The target is a WYL domain-containing protein from Prochlorothrix hollandica, possibly just one domain of it: MDTLEVELLLQGSLAFRYRSKGNQDLSVVWDEHQPIKRVIRRTHSLFWLFREVRAYGLDCYIGGPSLVRDRFVAETRSLLAQYESTEVEI

The starting design is a 69-residue minibinder: SGEMSKDEREMLKEPIRFFKKFASSRNVKNLEILLSALKALRDDPEFSKKFKKEIQKLIKKVEEFLAQQ

A model of the two together, with the target as the first chain:
Amino acid sequence: MDTLEVELLLQGSLAFRYRSKGNQDLSVVWDEHQPIKRVIRRTHSLFWLFREVRAYGLDCYIGGPSLVRDRFVAETRSLLAQYESTEVEI
Amino acid sequence: SGEMSKDEREMLKEPIRFFKKFASSRNVKNLEILLSALKALRDDPEFSKKFKKEIQKLIKKVEEFLAQQ
Repeated sequence: MDTLEVELLLQGSLAFRYRSKGNQDLSVVWDEHQPIKRVIRRTHSLFWLFREVRAYGLDCYIGGPSLVRDRFVAETRSLLAQYESTEVEI
Repeated sequence: SGEMSKDEREMLKEPIRFFKKFASSRNVKNLEILLSALKALRDDPEFSKKFKKEIQKLIKKVEEFLAQQ
């Protein structure tokens, strides 16, 4: 599997807590204008990347490439749709 | 154990830098974003008591600045 370079935008306390993951984090720098940390991640596995991104919750946004972000959105929509098909209401 | 770790000391530098930058430019929106992040850092049980005390001092400075705006 070829590698991809993915941009992650980190906010909130995650921006301050986040430390480089070593060689796979090609860049970890603060945004010039906002308290947002920009990470360029070289990844060979979208499965592991998305697992990490989900763990960060709303504090992590996939900035690009758009193909990667769109796949994450599609997978998230599929998960949401699975639960919304439940017939039971509280 | 009661001292801030090297990582905590380095981590503390960035919120201070952002406070100085946003205060000098009177960027209220970014100061409010910073304030929210600082409160989350203060409430994180993984950090030492001394680190949390320093974060609380910075929270007060941000709040005092915002009150003047």

The site on the target takes in helical residues S13, F16 and R17, strand residue W30, and loop residues G12, R19 and E32 through P35. Binder helix 1 (M11, E14, P15, F18) and helix 2 (L34, A37, L41) gather around target F16. Binder K21 and N30 hydrogen-bond to the backbone of target E32 and H33, respectively, while binder D7 and D44 form salt bridges with target R19 and R17.

All structures and outcomes here are computed predictions, with no affinities measured. Each candidate makes changes to the binder that ranks best so far, which I call the current lead.

What I to K at position 33 produces is tighter predicted binding than the starting design. On helix 2, the isoleucine rests against target P35, whereas the lysine hydrogen-bonds to target Q34. Binder L41 also picks up target R17. My inference is that a long side chain with a polar tip suits this loop, which offers an amide as a partner. This candidate becomes the current lead.

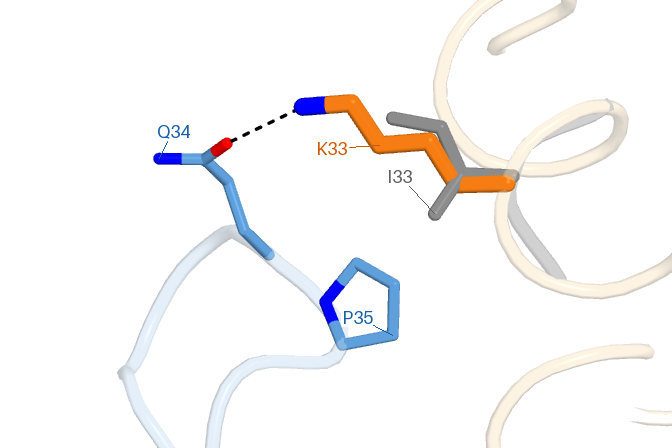
I to K at position 33, with the old side chain in gray, the new one in orange, and target Q34 and P35 in blue. Only one of the repeated predictions is pictured each time, with dashes for its possible hydrogen bonds; the text counts only contacts that most of the models share.

Combining K to Y at position 33, L to K at 34 and E to L at 46 strongly disfavors predicted binding. The model can't place this binder reliably, so I have only the old contacts to go on. The changes remove the lysine that bonds to target Q34 and put a charge where leucine lies against target F16. Either could be costly, while binder E46 only grazes target R17.

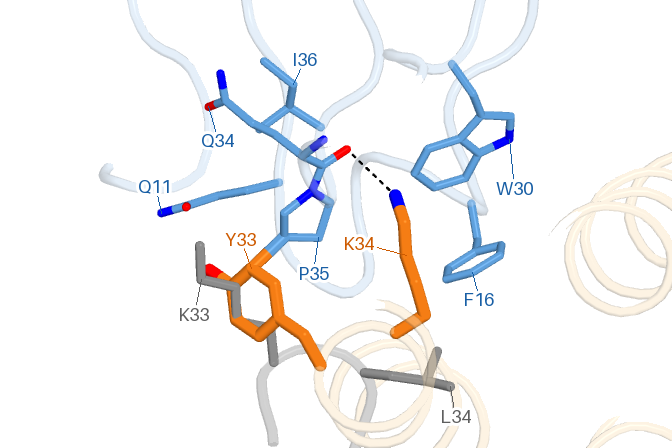
K to Y at position 33 and L to K at 34, near target F16, W30, Q34 and P35.

Here's my read on E to K at position 14, A to L at 40 and E to D at 46: a large loss in predicted affinity. Binder K14 lies against target F16 and W30 just as the glutamate does, L40 makes fuller contact with target S13, and D46 gives up a faint touch on target R17. Those contacts don't explain the drop, though the charge reversal or the extra bulk might.

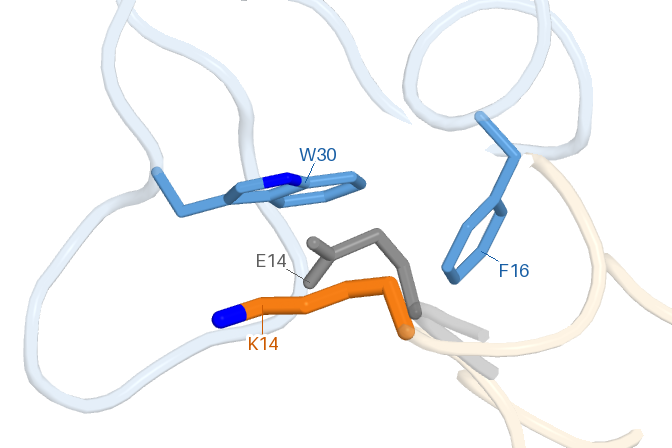
E to K at position 14, beside target F16 and W30.

A to Y at position 37 with E to K at 46 appears to impair modelled binding severely, leaving no dependable pose. In the current lead, the small A37 on helix 2 sits against target G12 and F16, where a tyrosine ring may be hard to fit. A lysine at 46 could also repel target R17.

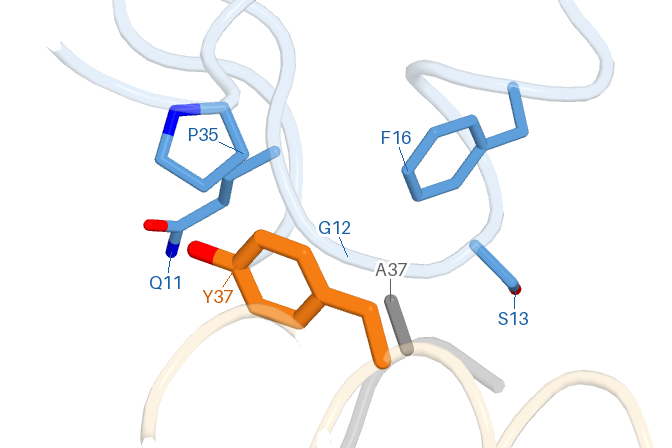
A to Y at position 37, with target G12, S13, F16 and P35.

The binder with E to F at position 46 and F to W at 47 is predicted to be a much weaker hit than the current lead. In this binder loop, W47 keeps the contact with target R17 and F46 finds no stable partner. Meanwhile binder L34 loses target F16 and binder L41 loses target R17, which suggests that the bulkier loop unsettles helix 2.

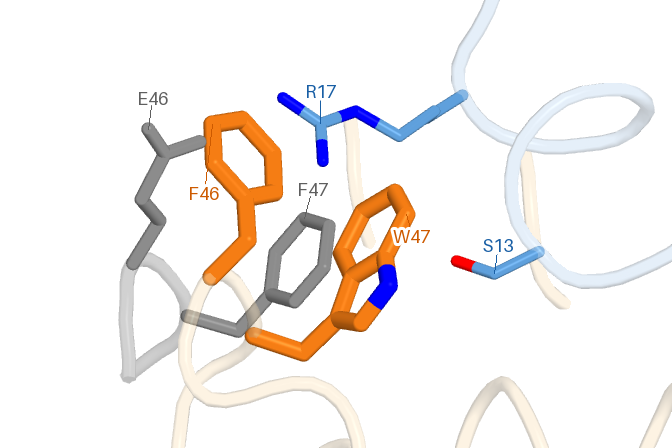
F to W at position 47 and E to F at 46, near target S13 and R17.

What E to Y at position 14, R to Y at 17 and F to V at 18 produce is far weaker predicted binding, with no trustworthy placement. Binder F18 on helix 1 spans target F16, W30 and P35, and valine is probably too short to do that. Still, position 14 also touches target F16 and W30, so I can't assign the blame. The binder's own R17 has no steady target contact to lose.

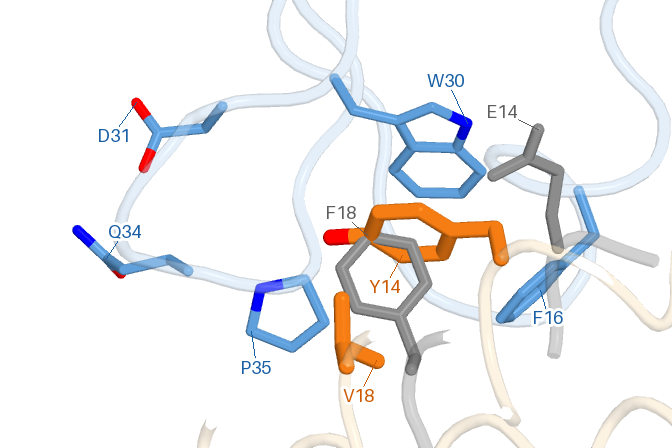
E to Y at position 14 and F to V at 18, with target F16, W30 and P35.

Within the binding region, M to W at position 11 plus F to E at 47 heavily disfavors computed binding, and the pose becomes uncertain. Both original residues lean on target R17, with M11 also reaching target F16. Glutamate might look like a natural partner for arginine, but I suspect it can't replace the packing surface of a ring. Tryptophan may also overfill the methionine's space.

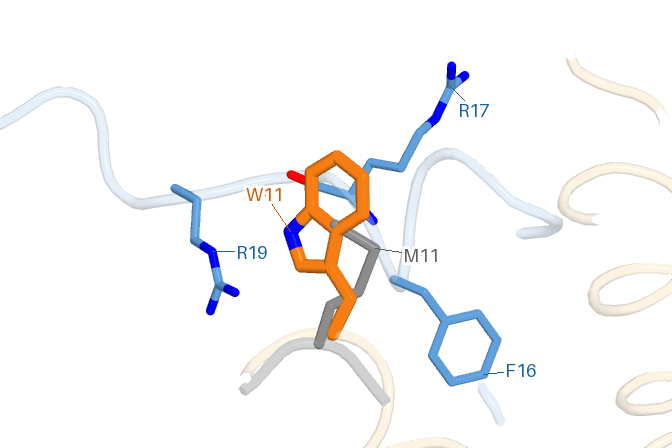
M to W at position 11, near target F16, R17 and R19.

My read on E to V at position 14, R to N at 17 and L to Y at 41 is a steep fall in expected affinity. No convincing complex emerges. Binder L41 fits against target S13, F16 and R17, where tyrosine could be too large. Valine and asparagine are also poorer helix formers than the residues they replace, so helix 1 may suffer too.

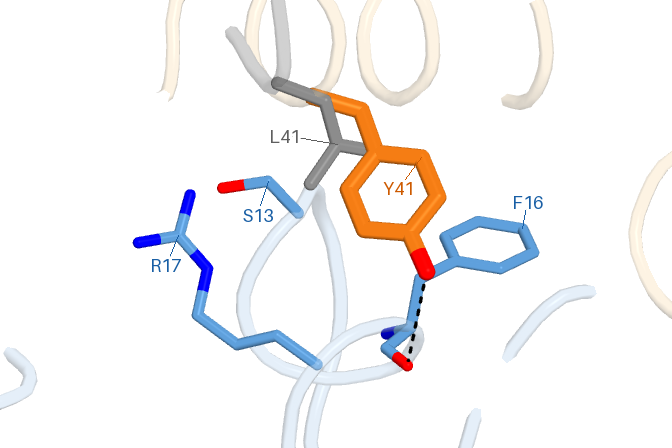
L to Y at position 41, beside target S13, F16 and R17.

Together, R to V at position 17, A to K at 37 and E to Y at 46 appear to damage predicted binding badly. There is no reliable pose to inspect, but burying a long, charged lysine where alanine meets target G12 and F16 is a plausible problem. The other changes may contribute.

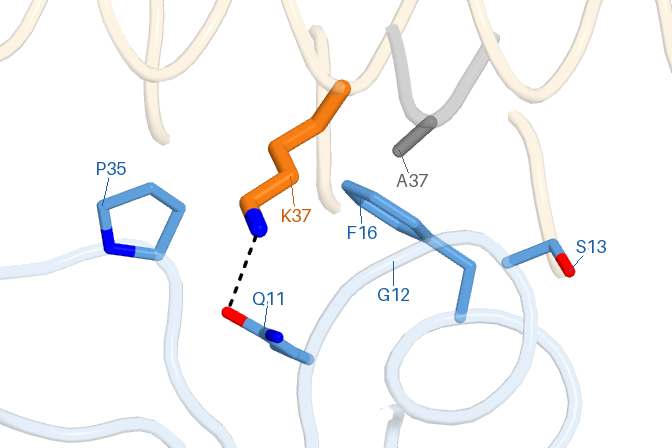
A to K at position 37, with target G12, S13, F16 and P35.

With L to M at position 41, the binder is predicted to be a hit comparable to the current lead. Methionine holds on to target S13 and F16 but drops target R17, while binder N30 gains packing against target Q34. A flexible hydrophobic side chain of similar size seems acceptable here. The current lead keeps its leucine.

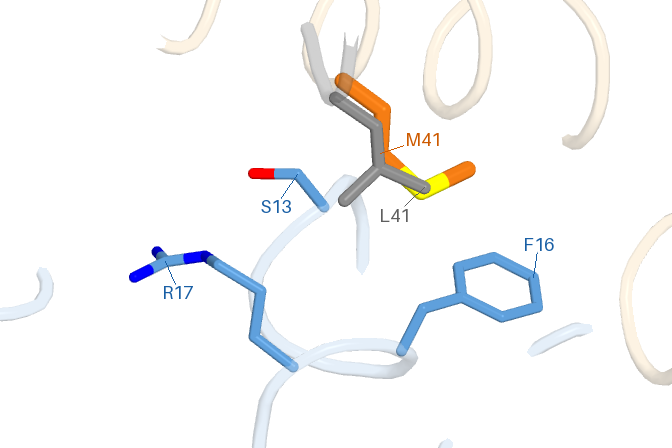
L to M at position 41, beside target S13, F16 and R17.

What P to K at position 15 produces is much weaker modelled binding, without a credible pose. This change comes alone, so the loss belongs to it. The proline on helix 1 sits directly against target F16, and I infer that the spot can't accommodate lysine's length, its charge, or both.

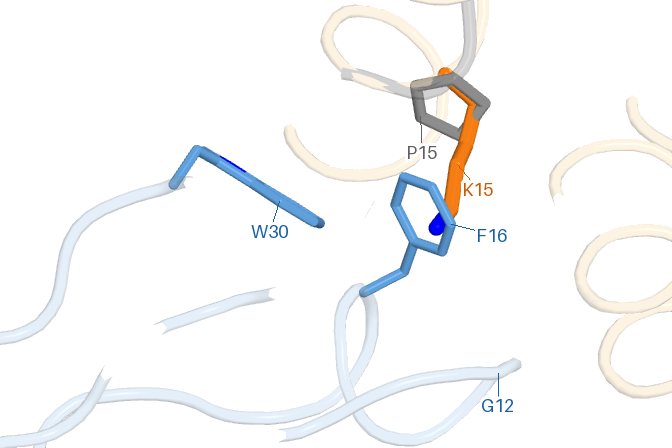
P to K at position 15, laid onto the earlier design's pose, with target G12, F16 and W30.

Pairing D to P at position 7 with P to A at 15 favors predicted binding. Binder D7 only brushes target R19 in the current lead, and P7 does the same. A15 preserves the contact with target F16. Elsewhere, binder N30 gains packing on target Q34 and binder E14 loses target W30.

Proline is generally tolerated near the start of a helix but disrupts backbone hydrogen bonding in the middle, so helix 1 may now be better formed while staying compact at 15. Neither change is tested alone, and both go into the current lead.

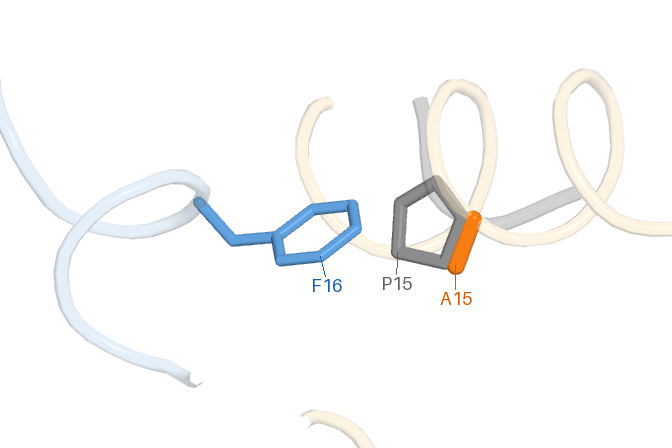
P to A at position 15, next to target F16.

Here's how I read F to V at position 22 with L to W at 34: a big drop in computed affinity. Valine gives up the phenylalanine's hold on target Q34 and P35. The tryptophan reaches target P35 as well as F16, and binder D44 gains a hydrogen bond to target S13. However, binder F18 comes off target F16 and P35, and binder N30 stops packing against target Q34. The larger ring may be gaining its contact at its neighbors' expense.

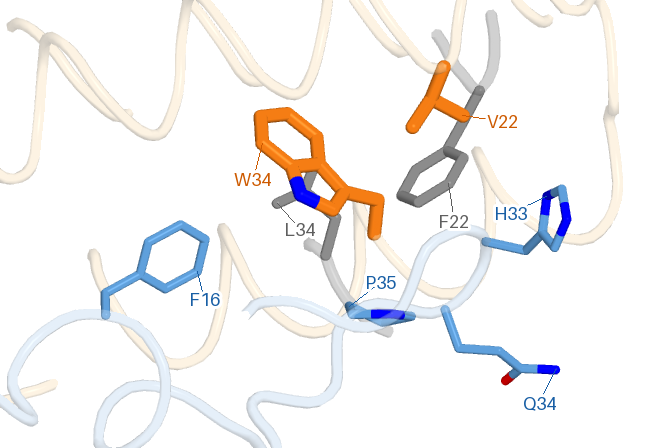
L to W at position 34 and F to V at 22, with target F16, H33, Q34 and P35.

The set of E to K at position 10, M to I at 11 and A to G at 40 appears to improve predicted binding. Their own contacts hardly differ: position 10 has no steady partner, I11 still meets target F16 and R17, and G40 still skims target S13. Binder E14 does regain target W30. Isoleucine may pack more snugly, or glycine may allow a closer approach, but the contacts don't single out a cause. All three are carried into the current lead.

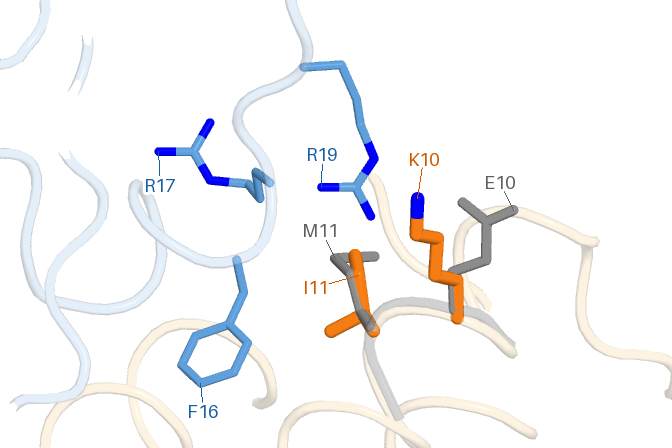
M to I at position 11 and E to K at 10, near target F16, R17 and R19.

The binder carrying E to L at position 14 and L to V at 41 is modelled as a far weaker hit than the current lead. L14 still touches target F16 and W30, and V41 still touches target S13 and F16, so the contacts leave this unexplained. Valine may fill its space less well, or the glutamate's charge may matter near the target's arginines.

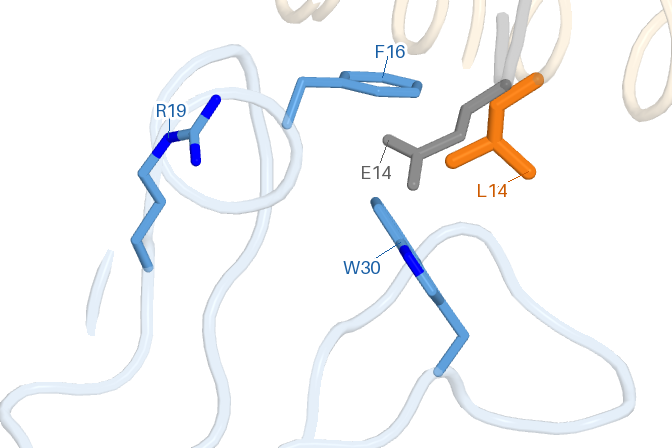
E to L at position 14, with target F16, R19 and W30.

What K to R at position 10 and D to N at 44 produce is essentially unaltered predicted binding. Binder R10 brings a positive charge close to target R19, and N44 trades the salt bridge with target R17 for a glancing contact. Both look unfavorable on paper, so perhaps water screens these charges enough to make them minor. Neither change is kept.

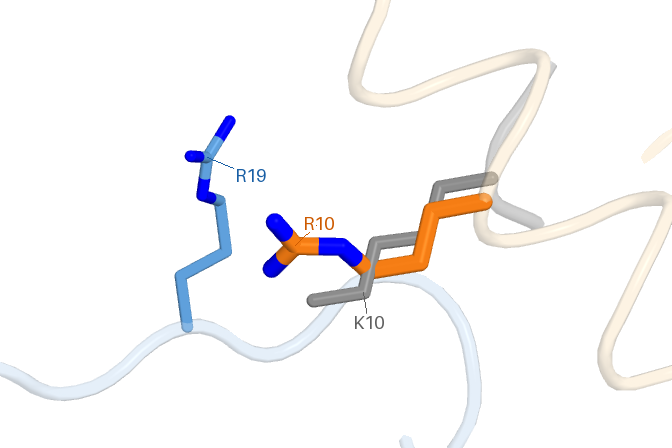
K to R at position 10, near target R19.

Making I to V at position 11, G to L at 40 and L to A at 41 sharply disfavors expected binding, and the model finds no secure placement. Positions 11 and 41 both shrink, which probably leaves target F16 less well covered, while position 40 gains bulk beside target S13.

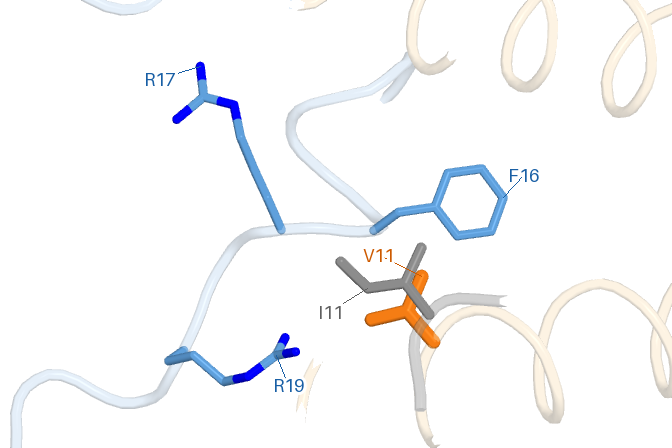
I to V at position 11, with target F16, R17 and R19.

My read on K to R at position 13, S to G at 36 and K to R at 53 is probably no real difference in predicted affinity. These sit on binder helices 1, 2 and 3, respectively, and none makes a lasting target contact before or after, which likely explains the indifference. The current lead stays as it is.

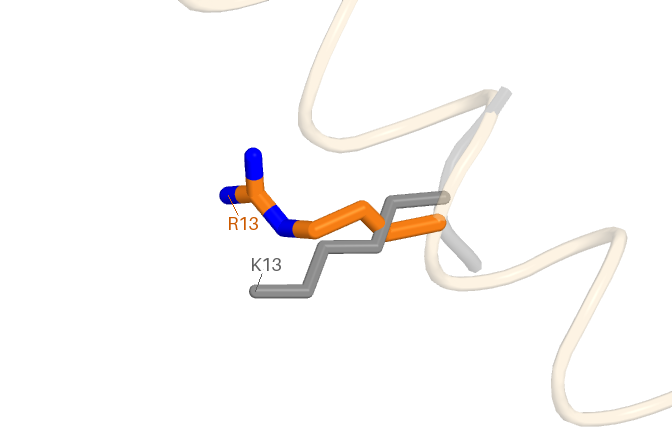
K to R at binder position 13, with no target residue close enough to be drawn.

F to L at position 22, A to Y at 37 and G to H at 40 appear to impair computed binding greatly. Y37 adds target P35 to the alanine's contacts, binder F18 gains target Q34, and H40 scarcely reaches target S13. But L22 lets go of target Q34 and P35, merely brushing target H33. Binder N30 and K33 lose their hydrogen bonds to that loop, and K33 also loses the packing it has by now on target P35. The new contacts apparently can't make up for a loosened grip on the loop.

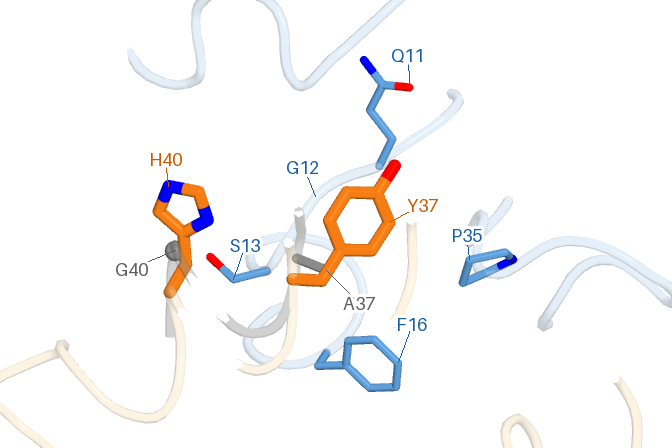
A to Y at position 37 and G to H at 40, near target G12, S13, F16 and P35.

The best design overall is: SGEMSKPERKILKEAIRFFKKFASSRNVKNLEKLLSALKGLRDDPEFSKKFKKEIQKLIKKVEEFLAQQ

It carries D to P at position 7, E to K at 10, M to I at 11, P to A at 15, I to K at 33 and A to G at 40. It ranks far above the starting design, and its interface is predicted with confidence.

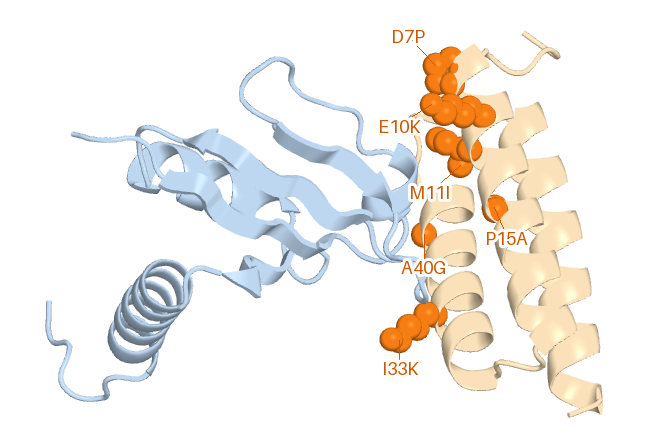
The whole final complex, with the target in pale blue, the binder in pale orange, and side chains that differ from the start as orange spheres.

For this target, the predictions favor a closely fitted, mostly nonpolar surround for its F16. On the binder, that means medium hydrophobic side chains at 11, 34 and 41 (leucine or methionine at 41), phenylalanine at 18, and small residues at 15 and 37. Position 40 is best kept small and E14 left in place, although the evidence for most of these preferences comes from combined changes.

The predictions also favor holding the target's E32 to P35 loop with the ring of binder F22 and hydrogen bonds from binder K21, N30 and K33, with lysine at 33 helping on its own. Target R17 is covered by binder I11 and F47, while its salt bridge to binder D44 looks dispensable. I would avoid lysine at 15, and be wary of charge or bulk at 34 and 37, larger rings at 11, 41 and 47, and shorter side chains at 18, 22 and 41.